# Fitting a nanobody to the helical face of an adaptor protein

The target is an adaptor protein, or possibly one domain of it, from unclassified Nitrospirota: MPTEITTTGTDTGLDARVIVFNCECHTYQQVIALFCQYIPGMTSSKAFELAWEIDHDGEAVVFAGPLKQAEEIAAKLAGGGLRVAVQ

The starting binder is a nanobody (VHH): QVKLQQSGGGLVQPGGSLRLSCAASESIDGMYVEGWYRQAPGNQRELVATIFISGRTNYADSVKGRFTISRDNAKNTVYLQMNNLEPGDTAVYYCNLFVVRSPTSADDYWGQGTQVTVSS

Predicted starting complex, target first:
Amino acid sequence: MPTEITTTGTDTGLDARVIVFNCECHTYQQVIALFCQYIPGMTSSKAFELAWEIDHDGEAVVFAGPLKQAEEIAAKLAGGGLRVAVQ
Amino acid sequence: QVKLQQSGGGLVQPGGSLRLSCAASESIDGMYVEGWYRQAPGNQRELVATIFISGRTNYADSVKGRFTISRDNAKNTVYLQMNNLEPGDTAVYYCNLFVVRSPTSADDYWGQGTQVTVSS
Repeated sequence: MPTEITTTGTDTGLDARVIVFNCECHTYQQVIALFCQYIPGMTSSKAFELAWEIDHDGEAVVFAGPLKQAEEIAAKLAGGGLRVAVQ
Repeated sequence: QVKLQQSGGGLVQPGGSLRLSCAASESIDGMYVEGWYRQAPGNQRELVATIFISGRTNYADSVKGRFTISRDNAKNTVYLQMNNLEPGDTAVYYCNLFVVRSPTSADDYWGQGTQVTVSS
């Protein structure tokens, strides 16, 4: 599956947000593992909460911070097969 | 196999209060979220409130400030405290438990439902 990264203009000095979308291509544990591995400060319980929100709401913000860091995290998550955007 | 036993519904006047209970038959191992859903006749089932294993809670906009979800871990019981009830809160309320135990094991449990009727 091709990796998808979408960047929308958030270079106004505000935090950039990494958004993950539901693709139904991963189990909960796969998503939890990716989040814990690549998102600084992530815990398994927080990753489960995010996975549940993605499953039920279709998307969740999994990181907010400097644009460069958000893009690096998004690339790693997309490399794991998740559908990701940076806003 | 986890069973969810609900109690606490009934008939109440507008402005009244009820507390719903949902007792699980055993302790929950795994990552989990518990919730309350409701369904009025002719409508889709809608999420009312959730509480995660972490203690974090979320509420539907229509019940914020009036309803409170909580959990007593010693009793394996989740509660929904409903205050300032309105006729629009009339529905069958269901508790739900969603658990992830392993990479391929996730389970979704539902209580039997309890009627809440708010009538003037």

The site is helical. The target offers aromatic Y28, F48 and W52, acidic E49 and E53, and polar Q29, S44 and S45. At the outset, binder M31 and V33 in CDR1, F52 in CDR2, and F98 and V100 in CDR3 all rest against target F48. Binder S54 and R56 make polar contacts with target E49.

Structures and effects on binding alike are computational predictions, not measurements. Each trial makes replacements in the parent sequence, the best design up to that point. Numbering is sequential along each chain, with no antibody scheme.

## The loops around target F48

Does M to L at position 31, together with A to E at 106, raise predicted binding? It does. Binder L31 keeps methionine's contacts with target S44 and F48, though not S45. Alanine at 106 has no steady partner, whereas the longer glutamate lies against target Y28 and hydrogen-bonds to its backbone. That new anchor may explain the gain, but neither replacement is tested alone. Both enter the parent sequence.

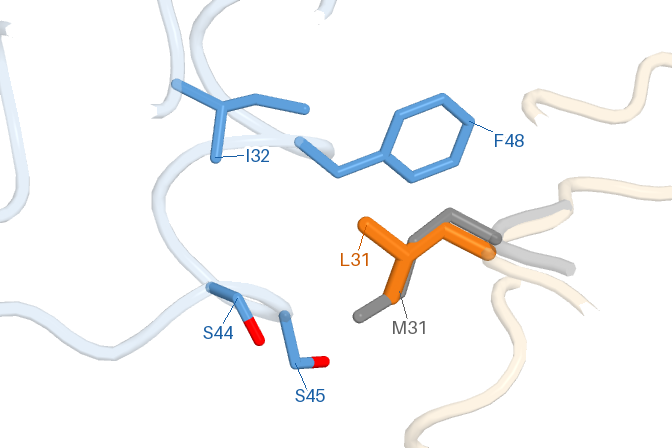
M to L at position 31 beside target I32, S44, S45 and F48, with the old side chain gray, the new one orange and target residues blue. In every panel, a dashed line is a polar contact in that particular model; the discussion ignores those that don't recur across predictions.

Is a colleague right to expect poorer binding from L to M at position 31, F to K at 52, S to K at 54 and T to S at 104? Yes, predicted binding is far poorer, and no reliable complex emerges. Binder F52 normally lies against target F48, E49 and W52, while S54 hydrogen-bonds to E49. Lysines might seem to suit that glutamate, but they give up an aromatic ring and a short hydrogen-bond donor, which may matter more.

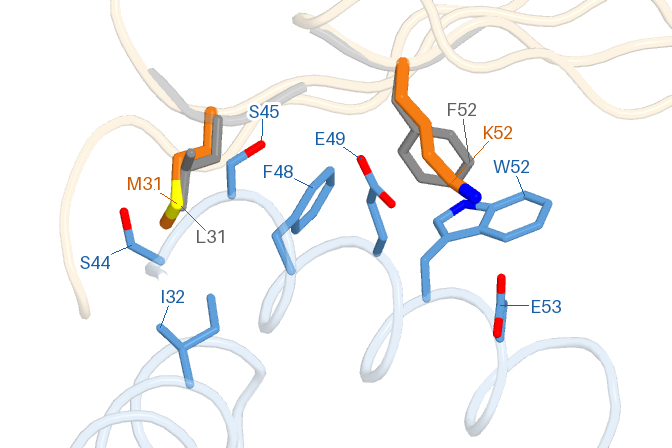
F to K at position 52 and L to M at 31, overlaid on the parent's pose near target F48, E49 and W52.

Is V to I at position 100 harmful or helpful? Very harmful, by the prediction, which no longer settles on a placement. Binder V100 nestles among target Y28, Q29 and F48. Isoleucine adds only one carbon, so the fit may be tight in this parent sequence, though the contacts don't explain so large a fall.

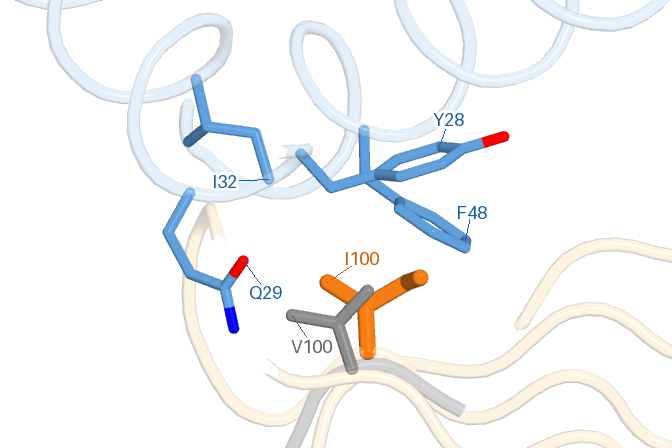
V to I at position 100, overlaid on the parent's pose beside target Y28, Q29, I32 and F48.

Is a variant with F to R at position 52, F to V at 98, V to L at 100 and S to N at 102 a stronger or weaker binder? Far weaker, as modelled, with no dependable pose. Binder F52 and F98 both touch target F48 and W52, and F98 also reaches Y28. Removing both rings plausibly strips away much of the hydrophobic core, although the other replacements may contribute.

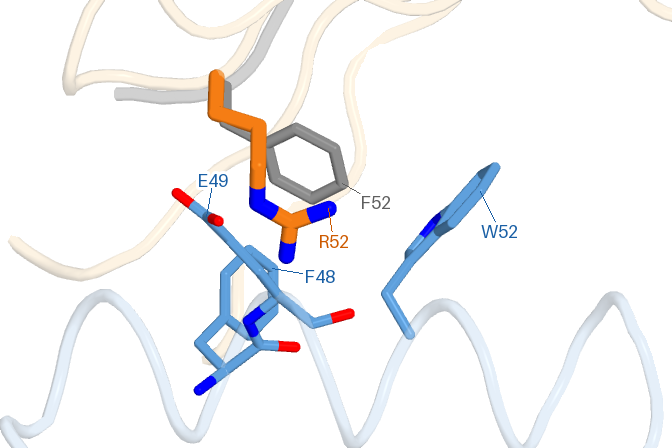
F to R at position 52, overlaid on the parent's pose beside target F48, E49 and W52.

Suppose the binder takes L to N at position 31, Y to D at 32, F to W at 52 and F to L at 98. What happens? Predicted binding weakens greatly, and the docking becomes uncertain. All these positions border target F48, though binder Y32 only grazes it. Polar groups beside that ring, plus resized side chains in the core, offer several possible causes.

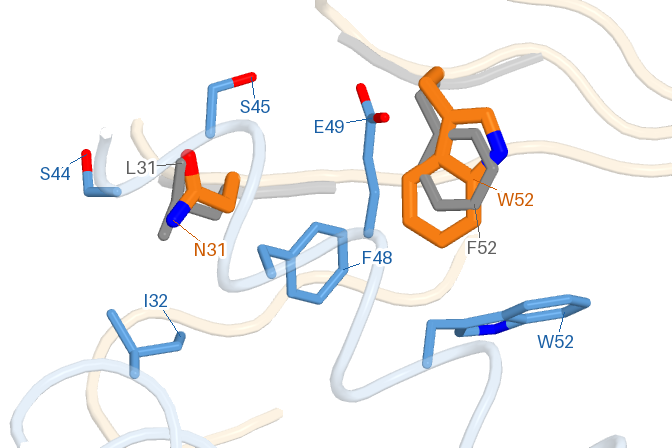
F to W at position 52 and L to N at 31, overlaid on the parent's pose near target S44, F48 and W52.

In what direction do V to A at position 33, F to Y at 52, S to T at 102 and P to D at 103 move predicted binding? Steeply downward, leaving no trustworthy pose. Binder V33 and F52 both press on target F48 and W52, while S102 and P103 merely brush Q29. Tyrosine's hydroxyl may be awkward to bury, but this trial can't single it out.

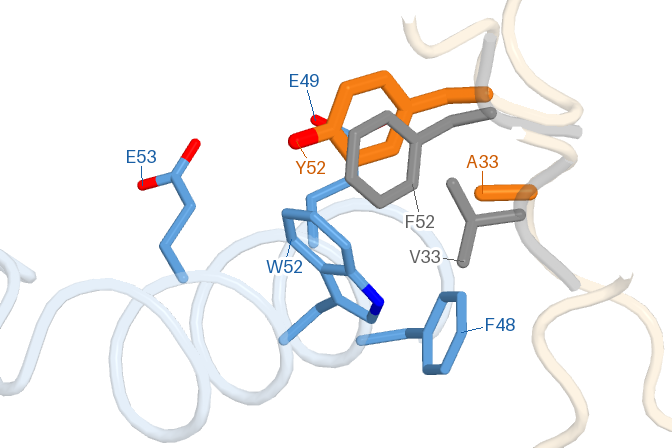
F to Y at position 52 and V to A at 33, overlaid on the parent's pose beside target F48, E49, W52 and E53.

Do L to T at position 31 and V to D at 33 raise predicted binding? No, they lower it sharply, and the binder finds no clear placement. Both original side chains make nonpolar contact with target F48. Aspartate at 33 would put a charge against target F48 and W52, a likely penalty, while threonine at 31 offers less hydrophobic surface.

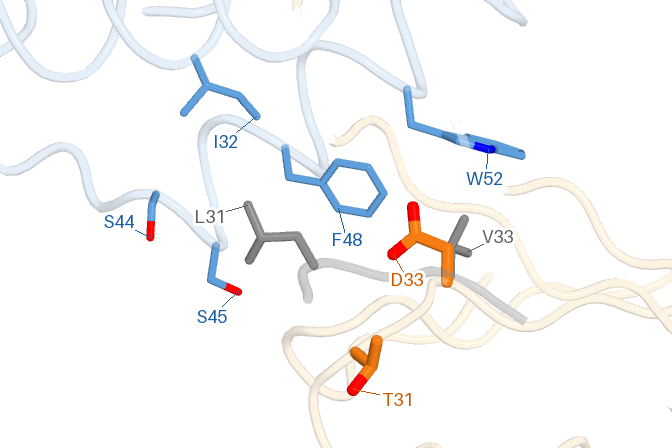
L to T at position 31 and V to D at 33, overlaid on the parent's pose near target S44, F48 and W52.

Is my colleague correct that L to Y at position 31 with V to R at 100 binds more poorly? Yes, according to the prediction. Binder Y31 touches target S44, S45 and F48. Binder R100 keeps F48 and reaches target I32, but lets go of Y28 and Q29. Binder F52 also trades target F48 for E53, and binder E106 loses its bond to the Y28 backbone. The larger side chains seem to shift their neighbors.

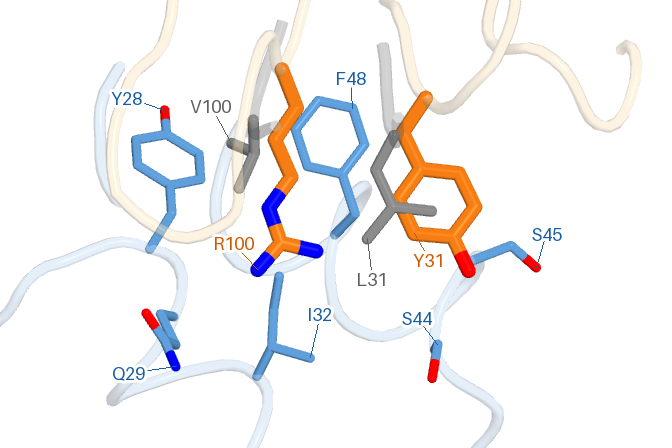
L to Y at position 31 and V to R at 100, with target Y28, Q29, I32, S44, S45 and F48.

## The polar rim near target E49 and Q29

Are T to I at position 50 and S to N at 54 harmful or helpful? Markedly harmful, the prediction suggests, and no convincing complex forms. Binder T50 only skims target W52, and S54 hydrogen-bonds to target E49. Asparagine can donate a hydrogen bond too, but its reach may be unsuitable, or isoleucine may crowd the tryptophan.

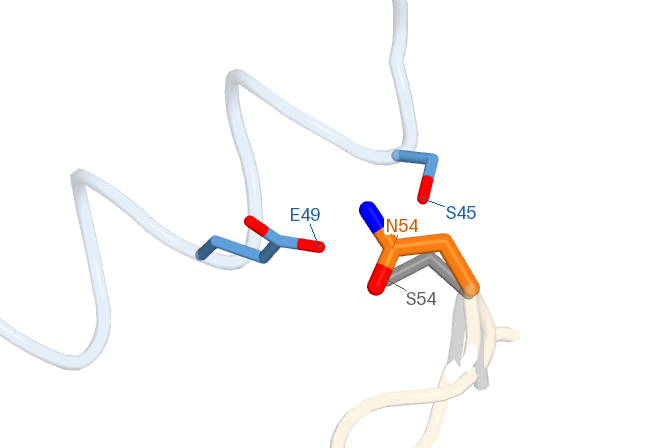
S to N at position 54, overlaid on the parent's pose beside target S45 and E49.

Does P to A at position 103 make a stronger or weaker binder? Stronger, as computed. Proline makes only glancing contact with target Q29, whereas binder A103 hydrogen-bonds to it through the backbone. Removing the proline ring frees a backbone NH and loosens the loop, either of which could allow that bond. The alanine joins the parent sequence.

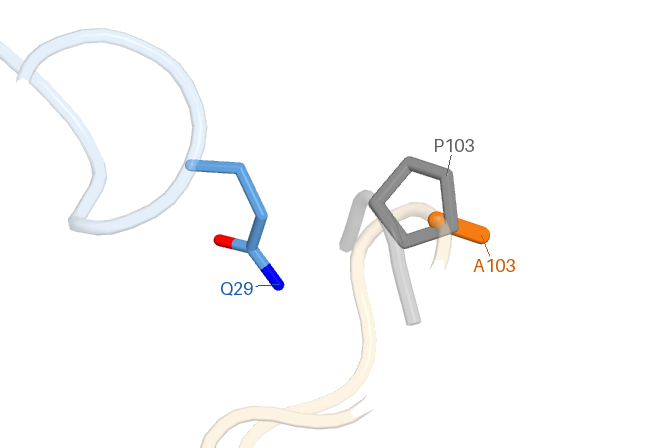
P to A at position 103, next to target Q29.

Suppose we introduce E to M at position 34 and R to K at 56. How does binding respond? It is predicted to improve. Neither side chain at 34 has a steady target contact. Binder K56 still touches target E49 but gives up arginine's salt bridge to it, and remains near the like-charged target K46. Binder L31 also loses a contact with target S45. These contacts don't explain the gain. Both replacements carry forward.

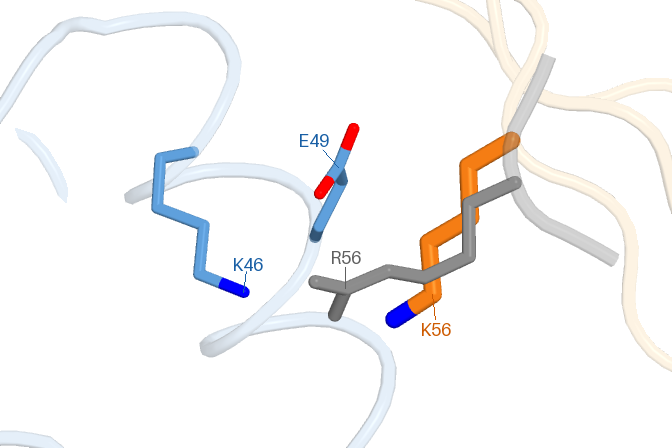
R to K at position 56, with target K46 and E49.

## CDR3 and the surface around target Y28

Which way does predicted binding move with Y to D at position 32, F to T at 98, V to D at 100 and S to R at 102? Far downward. Binder T98 touches target W52 but abandons Y28 and F48. Binder D100 hydrogen-bonds to target Q29 and keeps F48, but leaves Y28, while D32, like the tyrosine, only grazes F48. Binder R102 gains a hydrogen bond to target Y28 and a salt bridge with target D55, as binder E106 loses its Y28 backbone bond. The new polar contacts apparently can't repay the lost hydrophobic packing.

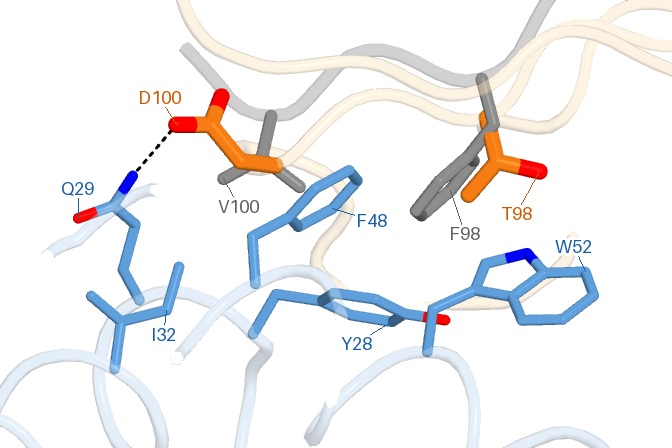
V to D at position 100 and F to T at 98, with target Y28, Q29, I32, F48 and W52.

Do V to A at position 33, I to D at 53, V to I at 100 and S to R at 105 raise predicted binding? They do, and all enter the parent sequence. Binder A33 and I100 keep the valines' partners, and R105 keeps serine's backbone bond to target Q29. Binder D53 turns a faint touch on target S45 into a hydrogen bond. Binder L31 regains S45, and framework residues Y37 and L47 reach target H56, although binder E106 leaves target Y28.

Isoleucine at 100 is very costly alone in an earlier parent sequence, so context matters. Perhaps the smaller residue at 33 lets the binder settle differently, but no replacement here can take sole credit.

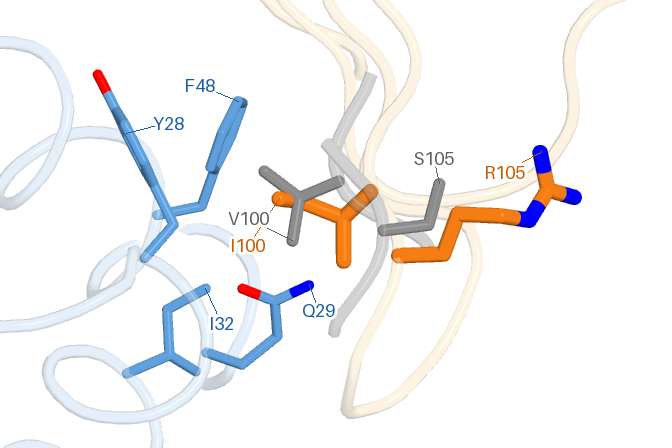
V to I at position 100 and S to R at 105, with target Y28, Q29, I32 and F48.

## CDR1 and CDR2 along target S44 to W52

Is my colleague right that L to F at position 31 weakens binding? Yes, that is the prediction. Phenylalanine touches target S44, S45 and F48 just as leucine does. Elsewhere, binder D53 loses its bond to target S45, binder F98 leaves target W52, and binder E106 loses a bond to target Q29. The ring probably nudges the whole binder out of position.

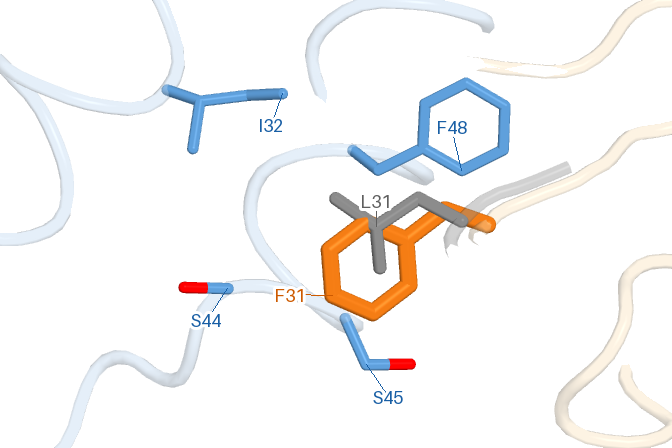
L to F at position 31, with target I32, S44, S45 and F48.

Is F to W at position 52, on its own, harmful or helpful? Severely harmful in the modelling, which yields no credible pose. Binder F52 fits against target F48, E49 and W52, and the larger indole may not fit that space. Since lysine, arginine and tyrosine here also appear only in much poorer variants, shape seems to matter as well as aromatic character.

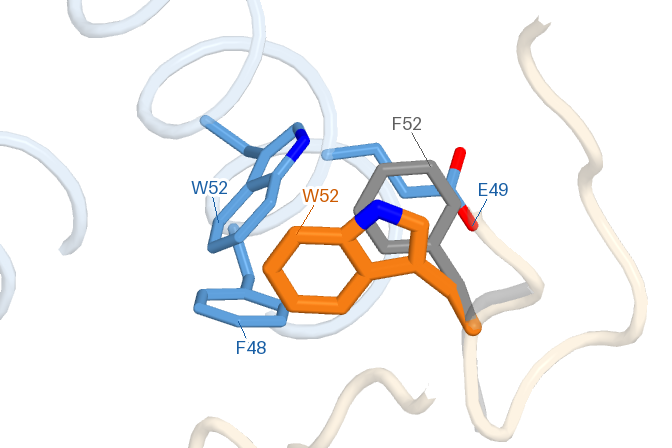
F to W at position 52, overlaid on the parent's pose beside target F48, E49 and W52.

Do L to H at position 31 and S to H at 54 make a stronger or weaker binder? Much weaker, by prediction. Binder H31 keeps leucine's contacts and adds a hydrogen bond to target S44. Binder H54 keeps the bond to target E49 and touches S45, while binder K56 gains a salt bridge with E49. However, binder L47, D53 and I100 lose their respective contacts with target H56, S45 and Q29. The bulkier rings seem to buy local bonds at the expense of the wider fit.

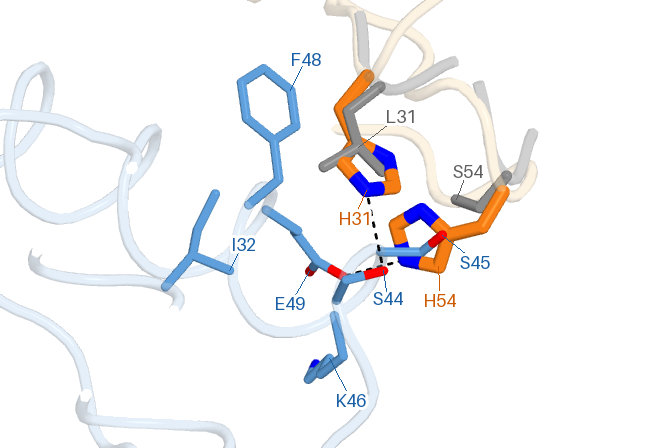
L to H at position 31 and S to H at 54, with target I32, S44, S45, K46, F48 and E49.

## The whole interface

The best design is the parent sequence that results from the replacements at 33, 53, 100 and 105. It has a confidently modelled interface and is predicted to bind far better than the start: QVKLQQSGGGLVQPGGSLRLSCAASESIDGLYAMGWYRQAPGNQRELVATIFDSGKTNYADSVKGRFTISRDNAKNTVYLQMNNLEPGDTAVYYCNLFVIRSATREDDYWGQGTQVTVSS

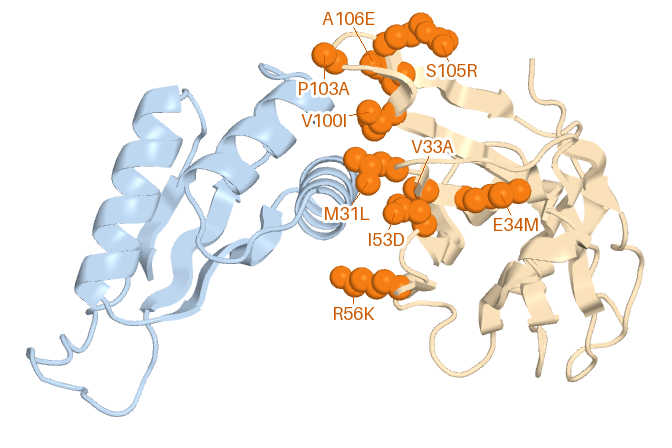
The final complex, with the target pale blue, the binder pale orange and side chains that differ from the start as orange spheres.

The predictions favor a closely fitted hydrophobic core over target Y28, F48 and W52. On the binder, that means phenylalanine at 52 and 98, leucine at 31, and small or medium nonpolar side chains at 33 and 100. Alanine and isoleucine suit those last positions in the final combination, but may not transfer separately.

Around the core, they favor compact polar partners, with binder D53 at target S45 and binder S54 at target E49. Binder K56 and N58 meet target E53, and framework Y37 and L47 reach target H56. A proline-free position 103 appears to help CDR3, which ends up bonding to target Q29 through E106 and the backbone at 102 and 105.

They disfavor rings at 31, tryptophan at 52, and combinations that enlarge 54 or put charges into the core. On this target, extra hydrogen bonds and salt bridges are not predicted to make up for disturbed packing.